Student: How does a binder grip a mostly helical surface where tryptophan and leucine lie among charged lysine and glutamate side chains? It has to cover the greasy groups without stranding the charges. My target is a winged helix-turn-helix transcriptional regulator from Streptomyces: MTRSRAGDPDVCGVTAAVAVIDGKWKTALLWLLEAGPRRPGELRRELPGLSEKVLTATLREMAGDGLVEREVFDVLPLKTVYSLTPFGRELSEALAPLADWGHRRLEVLAAARRSS

The starting design is a 74-residue minibinder: PTVKEQIISEFENARRLLQEAKANPGDKEKDKAFDKMFIGLQITVMALGKNPAVSAENKELAPAKLRELIRMIA

This is the structural model for those sequences.
Amino acid sequence: MTRSRAGDPDVCGVTAAVAVIDGKWKTALLWLLEAGPRRPGELRRELPGLSEKVLTATLREMAGDGLVEREVFDVLPLKTVYSLTPFGRELSEALAPLADWGHRRLEVLAAARRSS
Amino acid sequence: PTVKEQIISEFENARRLLQEAKANPGDKEKDKAFDKMFIGLQITVMALGKNPAVSAENKELAPAKLRELIRMIA
Repeated sequence: MTRSRAGDPDVCGVTAAVAVIDGKWKTALLWLLEAGPRRPGELRRELPGLSEKVLTATLREMAGDGLVEREVFDVLPLKTVYSLTPFGRELSEALAPLADWGHRRLEVLAAARRSS
Repeated sequence: PTVKEQIISEFENARRLLQEAKANPGDKEKDKAFDKMFIGLQITVMALGKNPAVSAENKELAPAKLRELIRMIA
């Protein structure tokens, strides 16, 4: 039984997306996973200050929101890799126009300050 | 300002907000101010990486600045 399914009645896709952009480490993990699959140790080396406990919890939340998937390879020692799902990559692509809008808003605010 | 100047300026502002939060432990407003800027910069770096009009130099600069900022948090 898993809490990672989008069909969970307490999980809304839009709510999950908003939670990612309001999450300090979730957005950083999204950024790193855009470049491809990563092992937990690789993610921790890229994000100093992010404990193993917090990383694991954050990745579980992202998996529950349908954004990442976990793969365990049958090798010794066991190898766990996280990657973006197609849905997670779609979220990453959707952030670009939001960023563009935000930057245009800053130009509007800067122009107002110059006229003062 | 150029894209490069804007990248540098935004990360300088984030550095200042981080330093203010560190100098004022327990100040929730300063913590929130940094966290919001940090999240915004992460999204900006992802967006710049996807924009074909952004120069190769700036596609390298923005993530490098983000990694530098992340190291300062630790």

Tutor: Bear in mind that none of these binders has been made or assayed; structures and outcomes alike are computed. Each step is compared with the parent sequence, meaning the best design so far.

Student: Binder Ile39, in helix 2, rests against target Asp22, Gly23 and Lys24. Might Ile39→Met be expected to alter binding?

Tutor: Yes, poorer binding is expected. The variant has no reliable bound structure, but a flexible methionine may fit this stretch less snugly than a compact, branched isoleucine.

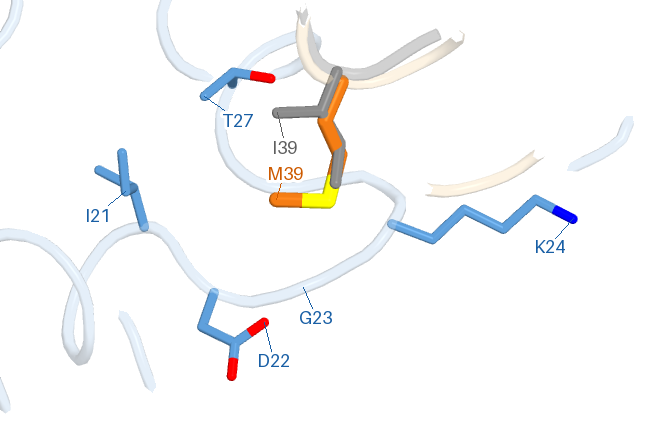
Ile39→Met near target Asp22, Gly23 and Lys24, with the old side chain gray, the new one orange and target residues blue. The close-ups each come from a single predicted structure, whose polar contacts are dashed; only those that persist from model to model count as bonds in the text.

Student: Binder Gln42 hydrogen-bonds to the backbone of target Lys24 and Ala28, while Ile43 touches target Leu95 and Leu66 meets target Trp31. What is the expected outcome of Gln42→Gly, Ile43→Met and Leu66→His?

Tutor: Probably greatly diminished binding, with the new contacts uncertain. Glycine may loosen helix 2, and histidine is a more polar neighbor for tryptophan, but no single change can be blamed.

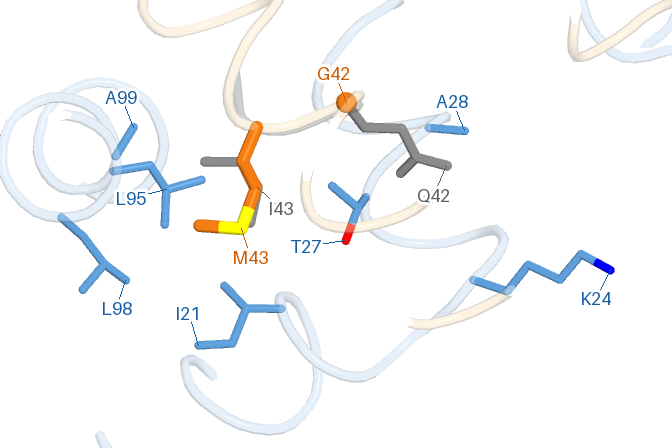
Ile43→Met and Gln42→Gly overlaid on the parent's pose, near target Lys24, Ala28 and Leu95.

Student: Binder Val45 and Arg67 touch target Trp31, while Lys50 and Arg67 form salt bridges to target Glu34 and Glu46, respectively. True or false: Val45→Met, Lys50→Ile and Arg67→Lys leave binding about equal?

Tutor: False; predicted binding is far worse, and no dependable pose emerges. Isoleucine cannot pair with glutamate, which may contribute alongside the altered packing around the tryptophan.

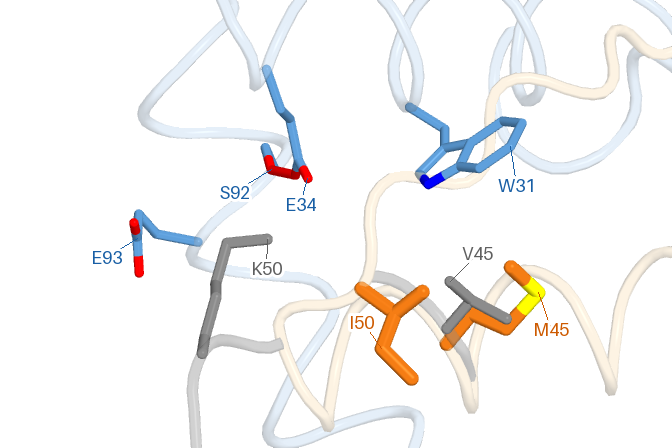
Lys50→Ile and Val45→Met overlaid on the parent's pose, near target Trp31 and Glu34.

Student: Binder Ile73, in helix 3, only grazes target Lys24. How does binding shift, if at all, with Ile73→Leu?

Tutor: It isn't predicted to shift appreciably, so Ile73 stays. Leucine lies against target Trp25, but trading similar hydrocarbon side chains seems to gain little.

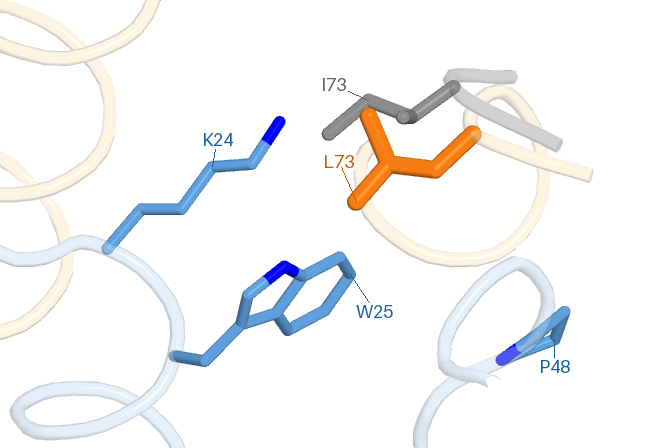
Ile73→Leu beside target Lys24, Trp25 and Pro48.

Student: Consider Ala74→Val, where the binder's tail meets target Pro48. Does it raise, lower or preserve binding?

Tutor: It lowers predicted binding. Valine's placement is uncertain; its branches may be too bulky beside the proline ring.

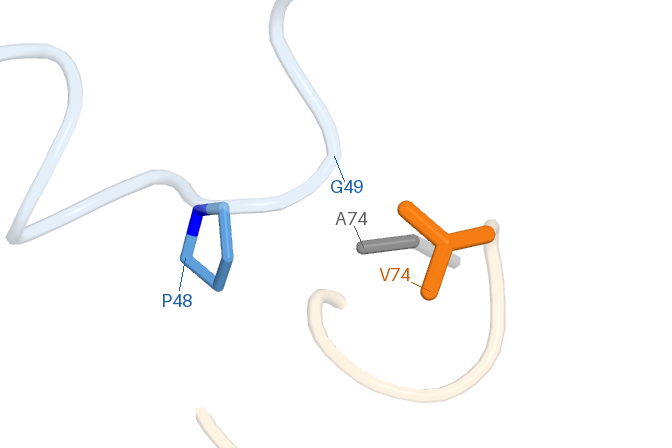
Ala74→Val beside target Pro48 and Gly49.

Student: Gln42→Ser, Lys50→Thr and Arg67→Glu change the binder residues that reach the target's backbone, Glu34 and Glu46. Might this variant bind differently?

Tutor: Yes, much poorer binding is expected. There is no trustworthy pose, but both salt bridges are presumably lost, and Glu67 could repel target Glu46.

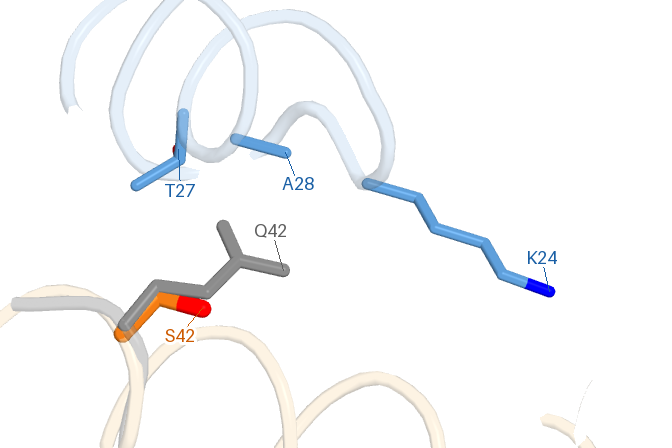
Gln42→Ser overlaid on the parent's pose, near target Lys24, Thr27 and Ala28.

Student: Binder Met46 lies against target Leu30, Trp31 and Glu34, Gln42 against target Thr27 and Ala28, and Ala74 against target Pro48. What should we expect from Gln42→Trp, Met46→Phe and Ala74→Asn?

Tutor: Probably diminished binding. The contacts are unresolved, though two new aromatic side chains might crowd helix 2 against the target.

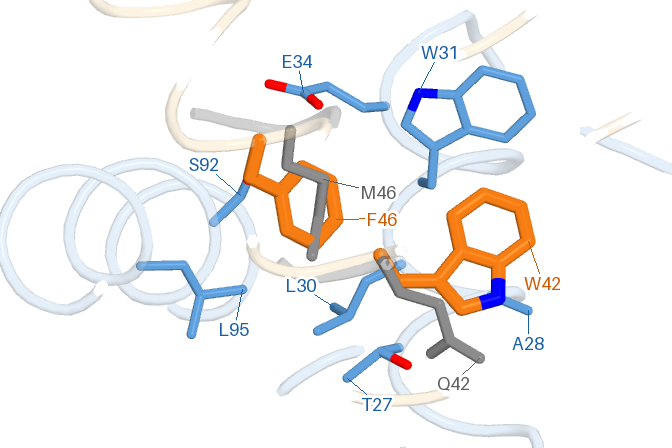
Met46→Phe and Gln42→Trp near target Thr27, Leu30 and Trp31.

Student: Back to binder Ile73 and its light touch on target Lys24. True or false: Ile73→Lys binds about as well as the parent sequence?

Tutor: False; it is predicted to bind worse, with no clear placement. Since leucine is tolerated, the trouble may be a positive charge near the target's lysine, or lost hydrophobic packing.

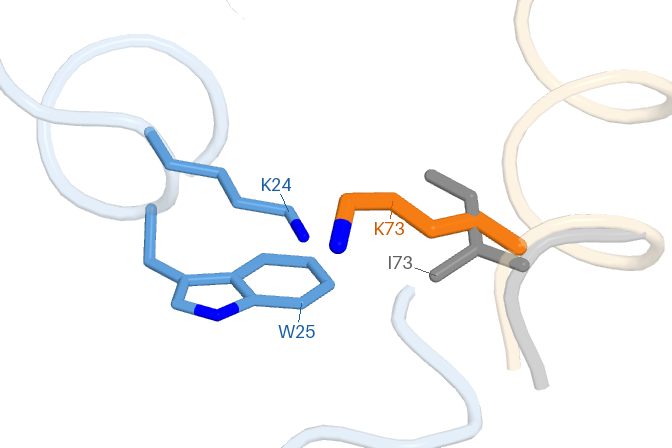
Ile73→Lys overlaid on the parent's pose, near target Lys24 and Trp25.

Student: Binder Val45, Met46 and Leu66 all touch target Trp31. How does binding shift, if at all, with Val45→His, Met46→Ile and Leu66→Asn?

Tutor: The prediction shifts downward. No convincing complex emerges, but histidine and asparagine plausibly make the indole ring's surroundings too polar.

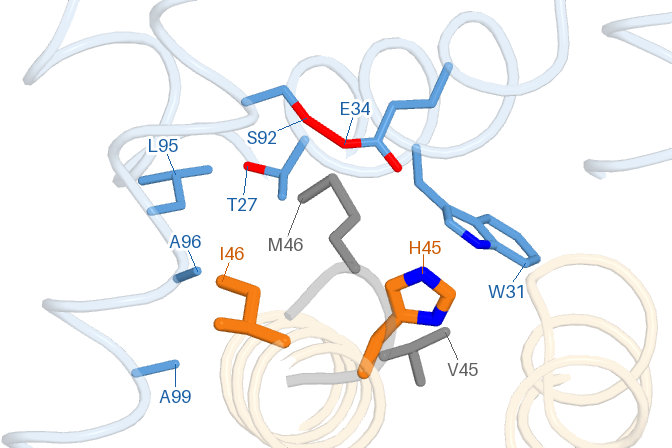
Met46→Ile and Val45→His overlaid on the parent's pose, near target Trp31, Glu34 and Ser92.

Student: Binder Thr44 hydrogen-bonds to target His103. Consider Thr44→Val, with Val45→Phe and Met46→Gln beside target Trp31. Does that raise, lower or preserve binding?

Tutor: It lowers predicted binding sharply, leaving the contacts unknown. Losing a hydroxyl, adding bulk and putting an amide in a greasy patch could each contribute.

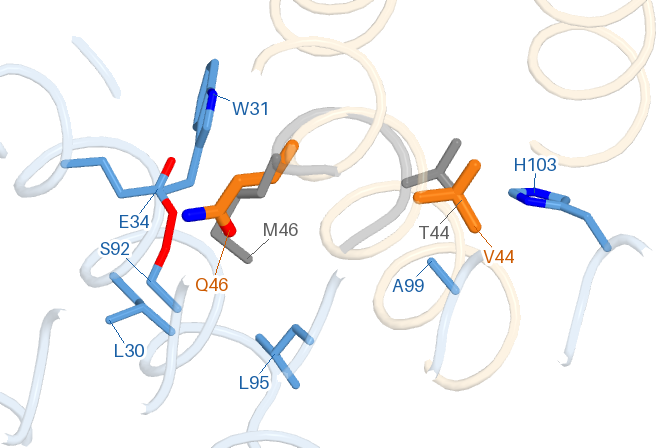
Met46→Gln and Thr44→Val overlaid on the parent's pose, near target Trp31 and His103.

Student: Might Gln42→Glu, Ile43→Leu and Arg67→Asn alter binding? The old binder residues meet the target's backbone, Leu95, and Trp31 and Glu46, respectively.

Tutor: Yes, far poorer binding is expected, without a reliable structure. Glutamate cannot donate hydrogen bonds as glutamine does, and asparagine cannot form arginine's salt bridge; either may matter.

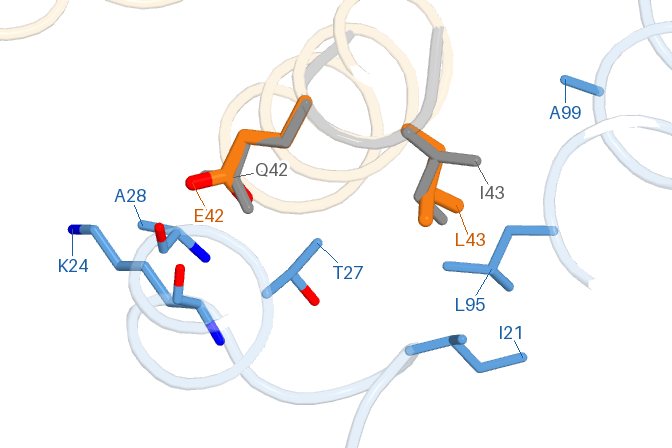
Ile43→Leu and Gln42→Glu overlaid on the parent's pose, near target Lys24, Ala28 and Leu95.

Student: Binder Gln6 and Asn13 in helix 1, and Met37 in helix 2, make no lasting contact with the target. What is the expected outcome of Gln6→Lys, Asn13→Phe and Met37→His?

Tutor: Probably greatly improved binding, so all three enter the parent sequence. Lys6 just brushes target Glu107, while Phe13 and His37 have no consistent target partner. These contacts don't explain the gain. Charge attraction or a steadier binder fold might help, but the three effects cannot be separated.

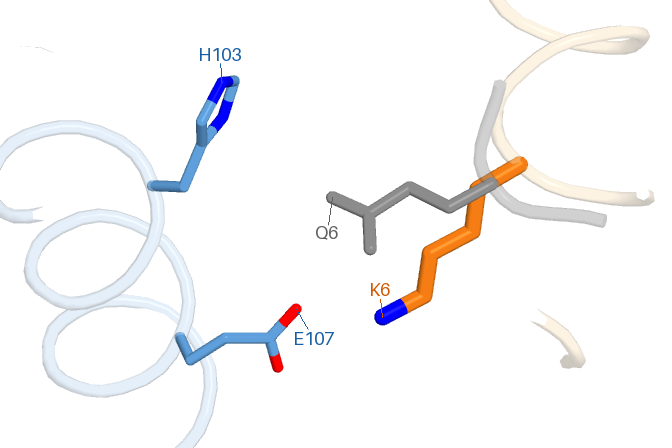
Gln6→Lys near target His103 and Glu107.

Student: Binder Asp35, in helix 2, forms a salt bridge with target Lys24. True or false: Asp35→Glu leaves binding about equal?

Tutor: False; modelled binding is worse. Glu35 still touches that lysine but hydrogen-bonds to its backbone instead of pairing with its charge. Binder Met46 also trades target Ser92 for Leu30 and Glu34. The extra methylene probably misplaces the carboxylate.

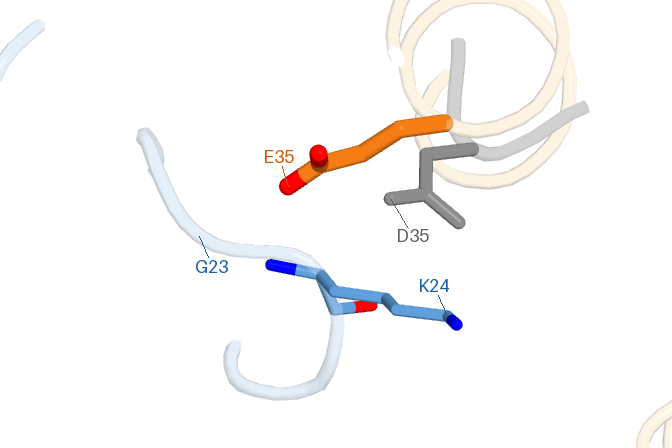
Asp35→Glu beside target Gly23 and Lys24.

Student: In this parent sequence, binder Gln42 hydrogen-bonds to target Thr27 and the backbone of Lys24 and Ala28. How does binding shift, if at all, with Gln42→Arg?

Tutor: The prediction shifts steeply downward, with no dependable pose. A long, charged arginine may be hard to accommodate so close to the target helix.

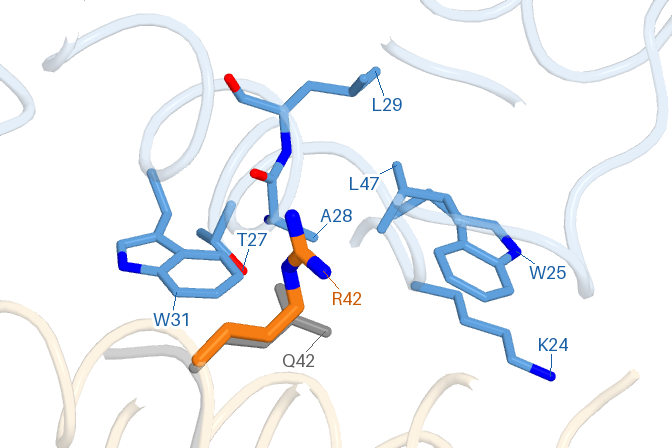
Gln42→Arg overlaid on the parent's pose, near target Lys24, Thr27, Ala28 and Trp31.

Student: Consider Gln42→Thr, replacing that same hydrogen-bonding glutamine. Does it raise, lower or preserve binding?

Tutor: It raises predicted binding and joins the parent sequence. Thr42 gives up those hydrogen bonds and nestles against target Thr27 and Trp31. Binder Phe38 exchanges target Trp25 for Ala28, and Met46 gains target Leu30 and Glu34. A compact, branched residue may let the helices fit more snugly. Glycine and serine lack its methyl group, though their steps include other changes too.

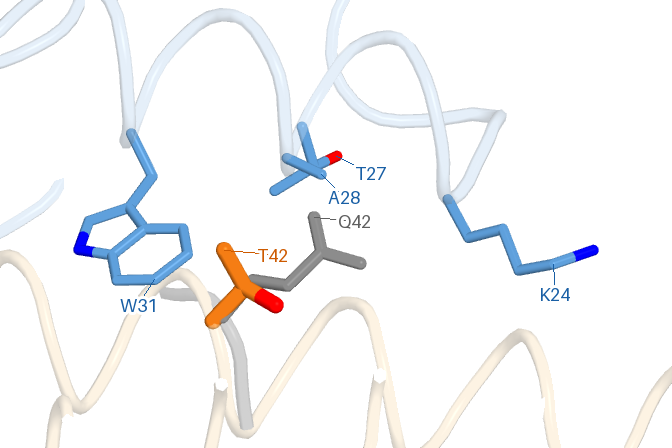
Gln42→Thr among target Lys24, Thr27, Ala28 and Trp31.

Student: Binder Phe38, in helix 2, now leans on target Lys24 and Ala28. Might Phe38→Tyr be expected to bind differently?

Tutor: Yes, much poorer binding is expected. Tyr38 keeps the lysine contact but loses the alanine. Its hydroxyl may lack room or a polar partner, displacing the ring.

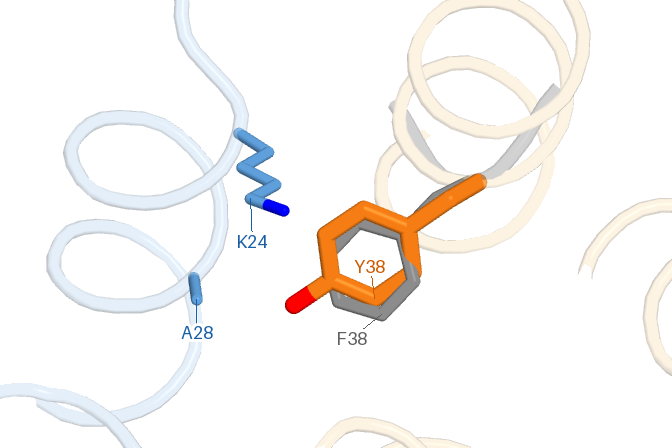
Phe38→Tyr beside target Lys24 and Ala28.

Student: In binder helix 3, Pro63 skims target Trp31, Leu66 presses against it, and Ile70 touches both it and target Leu47. True or false: Pro63→Ala, Leu66→Thr and Ile70→Pro leave binding about equal?

Tutor: False; predicted binding is far worse, and the new contacts are uncertain. Proline at position 70 could disrupt the helix, while threonine offers the tryptophan less hydrophobic cover.

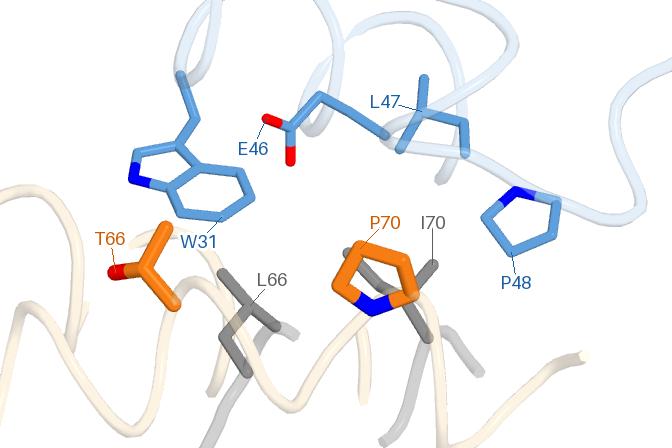
Ile70→Pro and Leu66→Thr overlaid on the parent's pose, near target Trp31 and Leu47.

Student: Which design comes out best overall?

Tutor: The one carrying Gln6→Lys, Asn13→Phe, Met37→His and Gln42→Thr. Its interface is confidently modelled, and it is predicted to bind far better than the start: PTVKEKIISEFEFARRLLQEAKANPGDKEKDKAFDKHFIGLTITVMALGKNPAVSAENKELAPAKLRELIRMIA

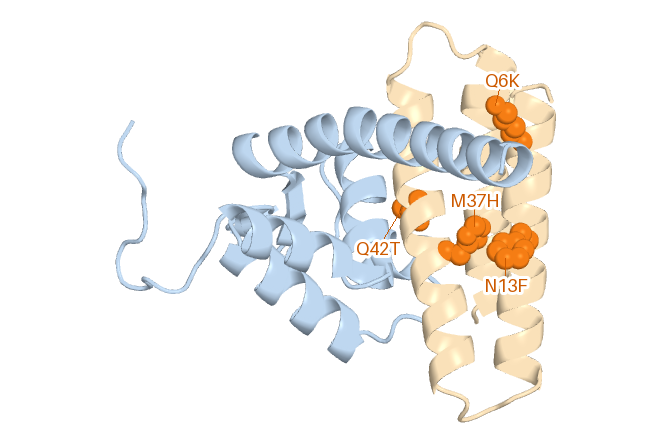
The final complex, with the target pale blue, the binder pale orange and side chains that differ from the start as orange spheres.

Student: So what does this target want from a binder?

Tutor: The predictions favor a close-fitting, largely nonpolar face on helices 2 and 3. Compact Thr42 joins binder Val45, Met46, Leu66 and Ile70 around target Trp31. Binder Phe38 and Ile39 cover the area around target Lys24, Ile43 reaches target Leu95, and Thr44 meets target His103. At the binder's end, they favor a hydrophobic residue at 73 and alanine over valine at 74.

Around that face, they favor matched charges: binder Asp35 with target Lys24, Lys50 with target Glu34, and Arg67 with target Glu46, though evidence for the latter two comes from combined changes. Binder Lys6, Phe13 and His37 are favored as a set.

The predictions argue against arginine at binder position 42, lysine at 73 and, less certainly, more polar replacements at 45, 46 and 66 or proline at 70. Even conservative swaps deserve caution: one extra methylene at 35 lowers predicted binding, and one hydroxyl at 38 lowers it greatly.